Student: The target is a DUF3783 domain-containing protein with this sequence: MALVLYHVEDAAKEKQLSALCRELHLTARRLTNADRDRAVAALCGEKVNANVQKAPAGYKLPEVLIFSGFAGEMLDVFLAAYKKAGIAPIPLKAVHTEYNNKWSLYTLCEELRREHAAMLLRGSFGK

The starting binder is an antibody Fv: VH: EVQLVESGGGLVQPGGSLRLSCAASGYTSGLYATHWVRQAPGKGLEWVARVLTYVRHTSYNQKFKGRFTLSVDNSKNTAYLQMNSLRAEDTAVYYCARNRLKWWGQGTLVTVSS VL: DIQMTQSPSSLSASVGDRVTITCRSSQSLSSLLMGNSLHWYQQKPGKAPKLLIYTISKLESGVPSRFSGSGSGTDFTLTISSLQPEDFATYFCSQDLQAPRTFGQGTKVEIK

Here is the predicted structure of the unmutated complex.
């Protein structure tokens, strides 16, 4: 089942995202800060037994998209459609994989921040 | 299961043009891309271009600098590769492929020679 | 562009041999968004390439279990545990982390 998990802070952006998911026949599932300590697998509807790293007190989720069950070029089509729709970007995006399956949402978001920061540095220094 | 058949290859002089076709049959619904990949005789594989379904966005290998144009005709379930200003180094078997290069056609030979 | 370099360029082997082919990318293929963007293809003369392994280590449907893939970052391996007569072919690695998609130069596996 192809699934888009999202946390967005802007009601207009959320409305646009939900409409895109409906048009592409994708299931959209909202994340809130209450999900920060849940494993990625659990958020995707899988049973999981994992000790996850918990977020520090006061942690607030960033905007994030997580894609689960996307096959072939489904992700490429979604990303192109998102851009064509003019929806404000969400830089933190990940695919649910066997490698991040047992990470907490908090851990995933922090790894995404690190990856994004590293990408910006490569762009600044020419890779 | 998808079957892909290329056609339109042949002999052409340098500077000439050809249009290749990729006809698809079988299940072809969903969100996917159609790709063109070429292989010069005795050489490796080189990605040429792809077009996504739904948004119909194309992406090209910059090496071809606008000489090649990819288009689709959904009513015929067919993709086209228009090749202009052909050079000897464009001599290759041209394959179409789908679904992240899982499904491949048999290829069609393009020979660019005086 | 991400360059893909295979080693060796060719090898000779006998039926039953264990064969190992390596692929190195010019930059890391690790990506939380794009996942495991490394694939292996087999090609026989006069035929289109055939997908063997996708996303580093997953066997395509109908591919024998003697084929396996491994690796991470910039270094990847295709292994054939016991070479069969139908496995004499050319093998390519490929990345689709970013456009243009690129392929290794190929490894020809020949009969000793």

How does it sit on the target?

Tutor: Every structure and binding change here is computed from a model of the interface, not measured. H: and L: mark the binder's heavy and light chains, each numbered sequentially, and residues without a prefix are the target's.

The heavy chain gathers around one helix. H:Ala33, H:His35 and H:Arg100 hydrogen-bond to Glu73, which also forms a salt bridge with L:Arg101, while H:Leu31, H:Leu52, H:Tyr54 and H:Val55 cover the stretch from Met74 to Ala81. In CDR-L1, L:Leu32 lies against Trp103 and Leu112, and L:Leu33 against Phe67 and Leu75.

Student: The first candidate is H:A33G/L:S31H/L:L33I. H:Ala33 rests on Glu73, L:Ser31 grazes Glu115, and L:Leu33 meets Phe67, Leu75 and Lys93. Stronger binder, weaker binder, or no change?

Tutor: Weaker, by prediction. H:Gly33 keeps only the backbone bond to Glu73, L:His31 reaches Glu115 and Met119, and L:Ile33 shifts to Glu115 and His116. Leaving the hydrophobic patch may be the cost, though the three swaps can't be separated.

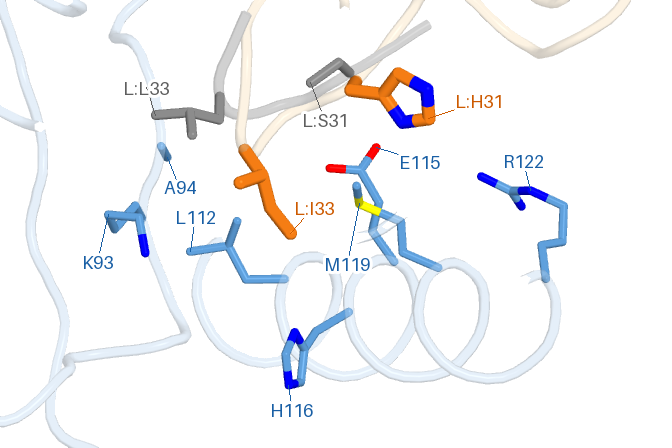
L:L33I/L:S31H near Lys93, Glu115 and Met119, with old side chains gray, new ones orange and target residues blue. Here and below, any dashes link polar atoms that lie close in one sampled model; the description keeps to bonds found in a majority of the models.

Student: In H:T53N/H:Y54H/L:S31L, the outgoing H:Tyr54 hydrogen-bonds to Glu23 and touches Leu24, Val77 and Ala81. H:Thr53 and L:Ser31 make only glancing contact. Would this be worth keeping?

Tutor: No, predicted binding declines. H:His54 merely brushes Leu24, and H:Asn53 has no lasting contact. L:Leu31 meets Glu115 and Met119, but L:Leu33 loses Phe67 and Leu75. Histidine is probably too short to stand in for tyrosine here.

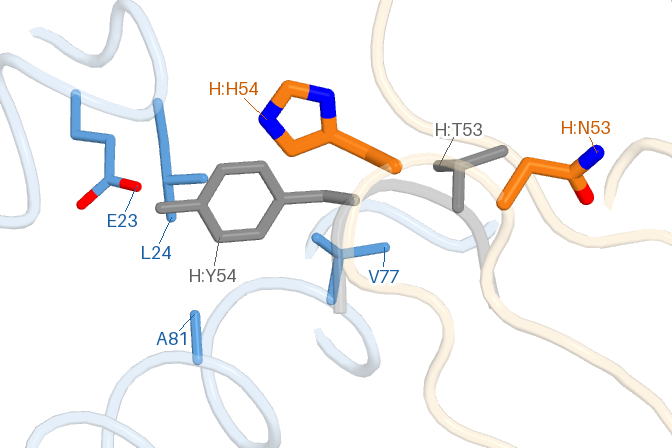
H:Y54H/H:T53N beside Glu23, Leu24, Val77 and Ala81.

Student: Give me a call on H:Y32E/H:V55I. H:Tyr32 skims Glu73 and Val77, and H:Val55 covers Ala80 and Ala81. Keep, cut, or indifferent?

Tutor: Indifferent; modelled binding is flat. H:Ile55 covers the same alanines and H:Glu32 stays marginal, so the extra carbon of isoleucine seems to find nothing useful.

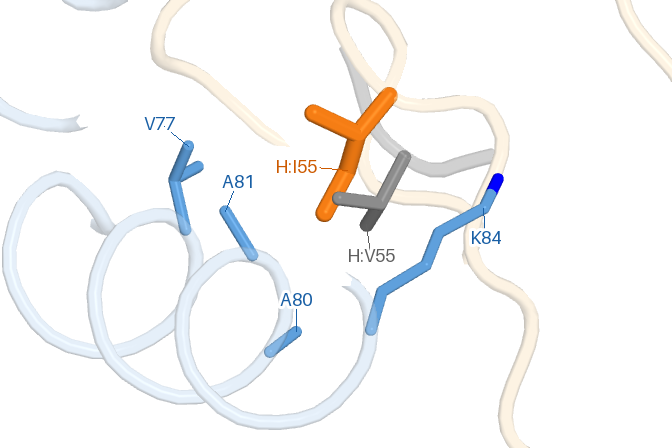
H:V55I beside Ala80 and Ala81.

Student: H:A33P/L:L33Y replaces the alanine bonded to Glu73 and the leucine on Phe67, Leu75 and Lys93. Is binding preserved, improved, or reduced?

Tutor: Greatly reduced, in the prediction. H:Pro33 touches Glu73 and Val77 but loses the backbone bond, as might be expected without an amide hydrogen. L:Tyr33 retains only Lys93, perhaps because its large, polar-tipped ring fits the patch poorly. New salt bridges from H:Arg50 don't compensate.

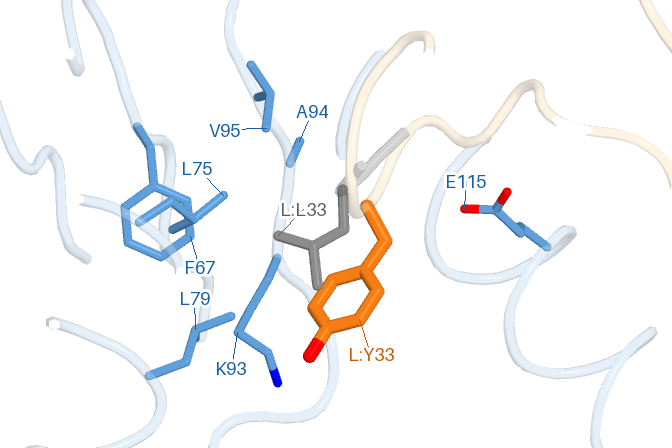
L:L33Y with Phe67, Leu75 and Lys93.

Student: Take H:T53S/L:L32Y/L:N36Y. L:Leu32 sits among Trp103, Glu111, Leu112 and Glu115, its backbone bonded to Val95 and Glu115. H:Thr53 brushes Val77, and L:Asn36 brushes Tyr99. Stronger, weaker, or unchanged?

Tutor: No real change is predicted. L:Tyr32 keeps leucine's contacts, adding Tyr99 and a hydrogen bond to Glu111, while the other two stay peripheral. The site apparently has room for a ring, but the added contacts bring no net gain.

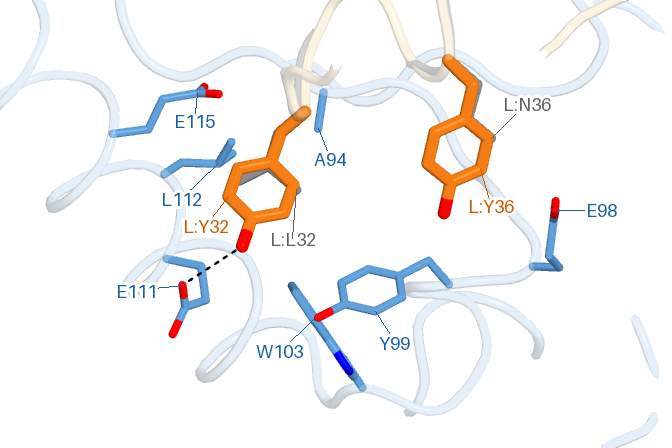
L:L32Y/L:N36Y among Tyr99, Trp103 and Glu111.

Student: Would H:L31Y/H:T53A/H:N99D be worth adopting? H:Leu31 lies on Met74 and Val77, H:Thr53 grazes Val77, and H:Asn99 grazes Gly72 and Glu73.

Tutor: Yes, predicted binding improves, and this becomes the best design so far. H:Tyr31 keeps Met74 and Val77 and adds hydrogen bonds to the backbones of Leu24 and Glu73. H:Ala53 and H:Asp99 touch little or nothing. Tyrosine's mix of hydrophobic ring and hydroxyl is a plausible cause, though it isn't isolated.

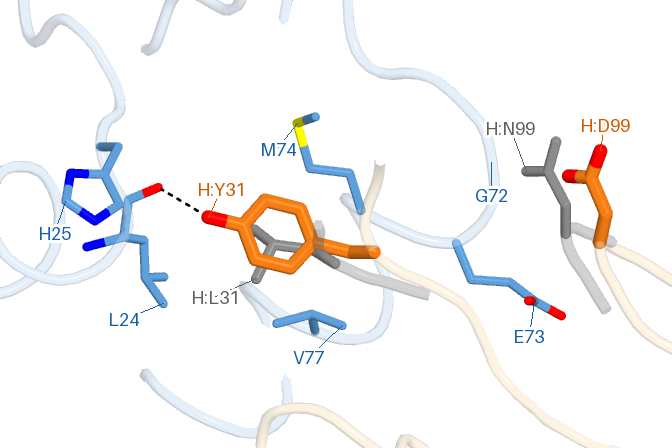
H:L31Y/H:N99D near Leu24, Glu73, Met74 and Val77.

Student: From that design comes H:Y31F/H:Y32N/H:L52T. H:Tyr31 has those new bonds, H:Tyr32 skims Glu73, and H:Leu52 rests on Asp76 and Val77. Keep, cut, or indifferent?

Tutor: Cut; computed binding worsens. H:Phe31 makes hydrophobic contacts but neither hydrogen bond, H:Thr52 loses Asp76, and H:Asn32 remains marginal. The missing hydroxyl, the smaller threonine, or both could be responsible.

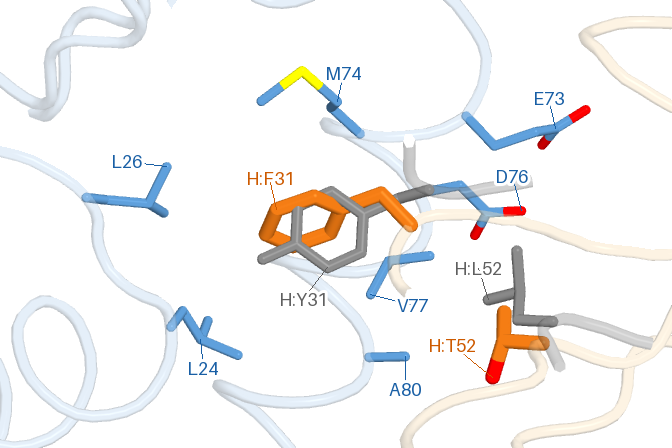
H:Y31F/H:L52T near Leu24, Asp76 and Val77.

Student: L:S31G/L:L32H changes the serine grazing Glu115 and the leucine against Trp103 and Leu112. Is binding preserved, improved, or reduced?

Tutor: Sharply reduced, the model predicts. Yet L:His32 keeps the backbone bonds and most neighbours, and L:Gly31 still grazes Glu115, so the contacts don't explain the size of the drop. Burying a polar histidine may be costly, or glycine may loosen the loop.

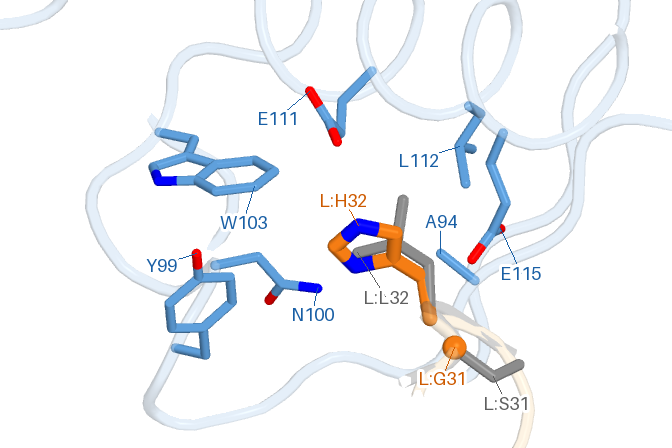
L:L32H/L:S31G with Trp103, Leu112 and Glu115.

Student: Sort L:M34R/L:N36R as stronger, weaker, or no change. L:Met34 hardly reaches Leu75 and Asp76, and L:Asn36 hardly reaches Tyr99.

Tutor: A stronger predicted binder, so both swaps carry forward. L:Arg34 forms a salt bridge with Asp76, and L:Arg36 lies against Tyr99. H:Arg50 also pairs with Asp76 and L:Lys58 with Glu98, although H:Tyr31 and H:Ala33 lose their backbone bonds to Glu73. Long, positive side chains likely suit this acidic surface.

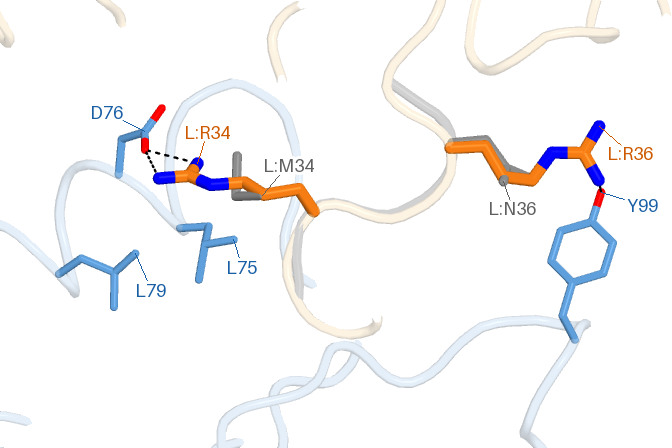
L:M34R/L:N36R beside Asp76 and Tyr99.

Student: Is H:R100L/L:S31G worth keeping? H:Arg100 bonds to Glu73 through its backbone, and L:Ser31 still skims Glu115.

Tutor: Not especially; expected binding barely changes. H:Leu100 keeps that bond, which needs no particular side chain, and touches Gly72 and Glu73. L:Gly31 is tolerated here, which points toward L:His32 as the cause of the earlier drop.

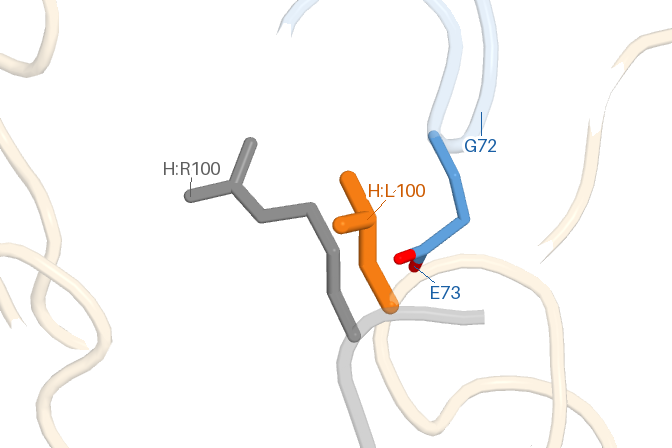
H:R100L next to Gly72 and Glu73.

Student: What's the call on L:S31N/L:L33I/L:R34W? It replaces that serine, the leucine on Phe67, Leu75 and Lys93, and the arginine paired with Asp76.

Tutor: Cut; predicted binding worsens. L:Trp34 spreads over Leu75, Asp76 and Leu79 without a salt bridge, L:Ile33 misses Phe67, and L:Asn31 meets Glu115. Added bulk seems not to make up for the charge pair and leucine's reach.

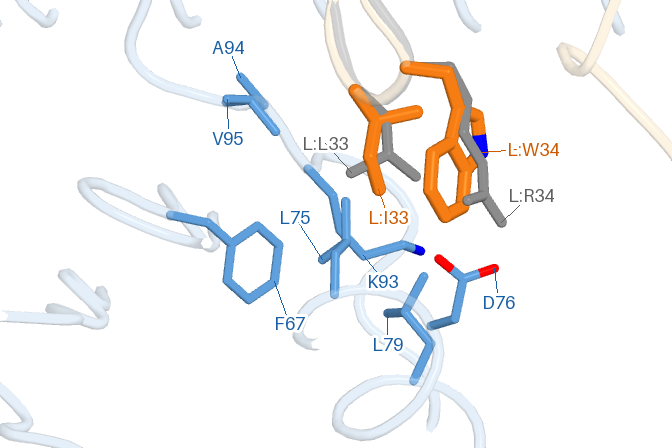
L:L33I/L:R34W with Phe67, Leu75, Asp76 and Leu79.

Student: L:Arg36 lies against Tyr99, and L:Lys58 pairs with Glu98. Is binding preserved, improved, or reduced after L:R36E/L:K58P?

Tutor: Preserved, as modelled, even though neither new residue holds a contact. Those interactions look dispensable, which suggests that L:Arg34 mattered more when the two arginines arrived. The best design so far stands.

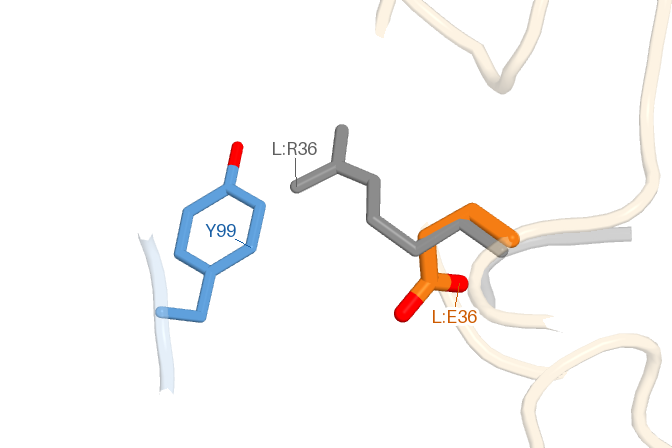
L:R36E near Tyr99.

Student: Which bin takes H:Y32K/L:Q27D: stronger, weaker, or no change? H:Tyr32 just brushes Glu73, and L:Gln27 just brushes Arg122.

Tutor: No change in computed binding. Neither replacement engages the target steadily. Opposite charges look attractive on paper, but these positions are probably too peripheral to form salt bridges.

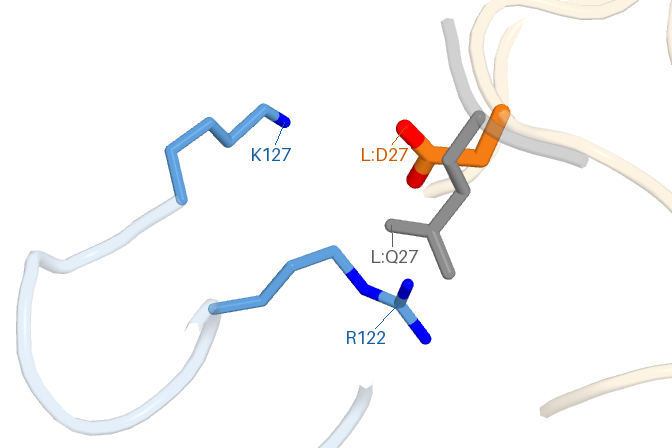
L:Q27D with Arg122 and Lys127.

Student: Would H:L52F/L:L33Y/L:R36Q earn a place? H:Leu52 touches Asp76 and Val77, L:Leu33 its hydrophobic patch, and L:Arg36 Tyr99.

Tutor: No, binding is predicted to decline. H:Phe52 and L:Gln36 keep the same partners, but L:Tyr33 gives up Phe67 and Leu75 for Met119 and a backbone bond to Glu115. Vacating that patch is again the likeliest cost.

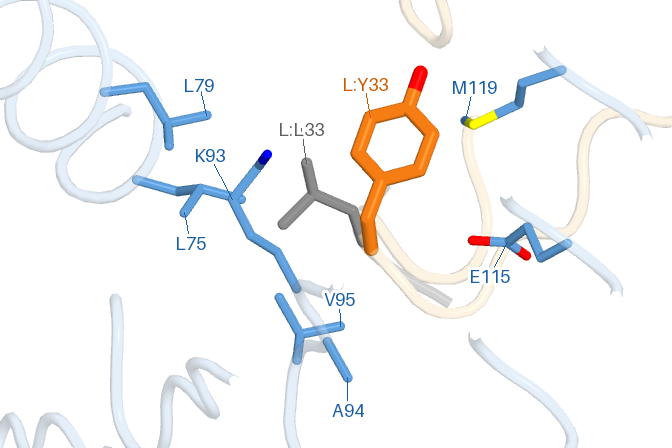
L:L33Y among Leu75, Lys93, Glu115 and Met119.

Student: In H:G30K/L:G35P, neither glycine has a stable target contact. Keep, cut, or indifferent?

Tutor: Keep; predicted binding improves, making this the best design so far. L:Pro35 settles against Val95 and Thr97, L:Arg34 gains Leu75, and H:Lys30 only grazes His25. Proline may both add nonpolar surface and stiffen the loop, though neither swap appears alone.

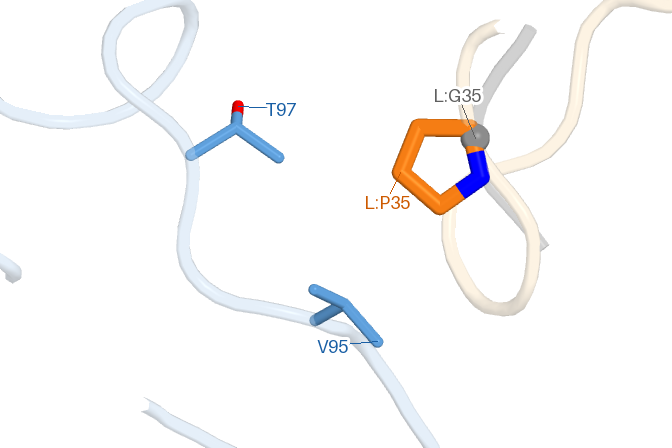
L:G35P beside Val95 and Thr97.

Student: Consider H:L52V/H:R100I/L:L33W. H:Leu52 meets Asp76 and Val77, H:Arg100 meets Gly72 and Glu73, and L:Leu33 meets Phe67, Leu75 and Lys93. Preserved, improved, or reduced?

Tutor: Modelled binding is much reduced. L:Trp33 trades Phe67 and Leu75 for Leu79, and L:Arg34 loses Leu75 too. H:Val52 trades Asp76 for Ala80, while H:Ile100 keeps its contacts. Tryptophan is probably too large for the patch, and the shorter valine may contribute.

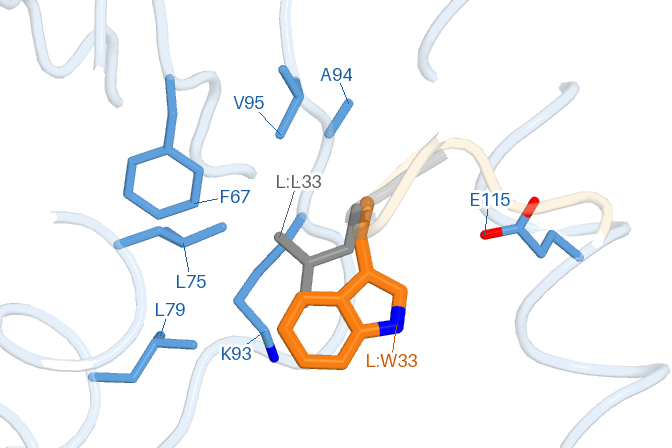
L:L33W with Phe67, Leu75, Leu79 and Lys93.

Student: Which design is best overall?

Tutor: The one carrying H:G30K/H:L31Y/H:T53A/H:N99D and L:M34R/L:G35P/L:N36R. It is predicted to bind far better than the start, with a confidently modelled interface: VH: EVQLVESGGGLVQPGGSLRLSCAASGYTSKYYATHWVRQAPGKGLEWVARVLAYVRHTSYNQKFKGRFTLSVDNSKNTAYLQMNSLRAEDTAVYYCARDRLKWWGQGTLVTVSS VL: DIQMTQSPSSLSASVGDRVTITCRSSQSLSSLLRPRSLHWYQQKPGKAPKLLIYTISKLESGVPSRFSGSGSGTDFTLTISSLQPEDFATYFCSQDLQAPRTFGQGTKVEIK

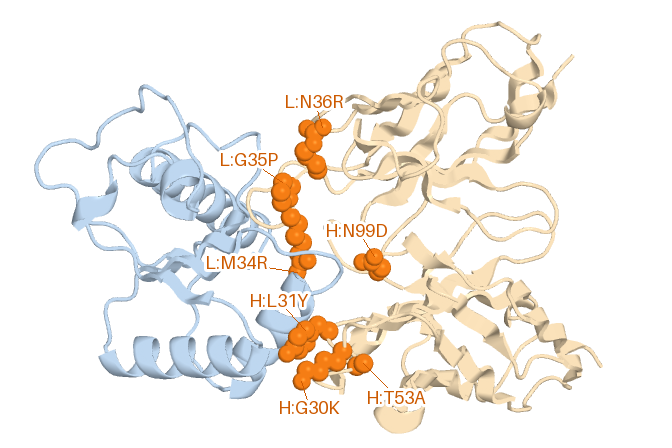
The final complex, with the target pale blue, the binder pale orange and the side chains that differ from the start as orange spheres.

Student: So what does this target want from a binder?

Tutor: The predictions favor a closely fitted CDR-L1. L:Leu32 lies against Trp103 and Leu112 with its backbone bonded to Val95, and tyrosine appears tolerable there. L:Leu33 covers Phe67 and Leu75, positive L:Arg34 pairs with Asp76, and compact L:Pro35 meets Val95 and Thr97.

On the heavy chain, they favor rings with hydroxyls: H:Tyr31 bonds to the Leu24 backbone and H:Tyr54 to Glu23. H:Leu52 supplies hydrophobic contact with Val77, and H:His35 a hydrogen bond to Glu73. Peripheral charge changes offer little.

The swaps came in groups, so individual blame is an inference. Still, the predictions argue against histidine in place of L:Leu32 or H:Tyr54, shrinking H:Leu52, and removing the charge of L:Arg34. Above all, they argue for leaving L:Leu33 alone, since every candidate with isoleucine, tyrosine or tryptophan there fares worse.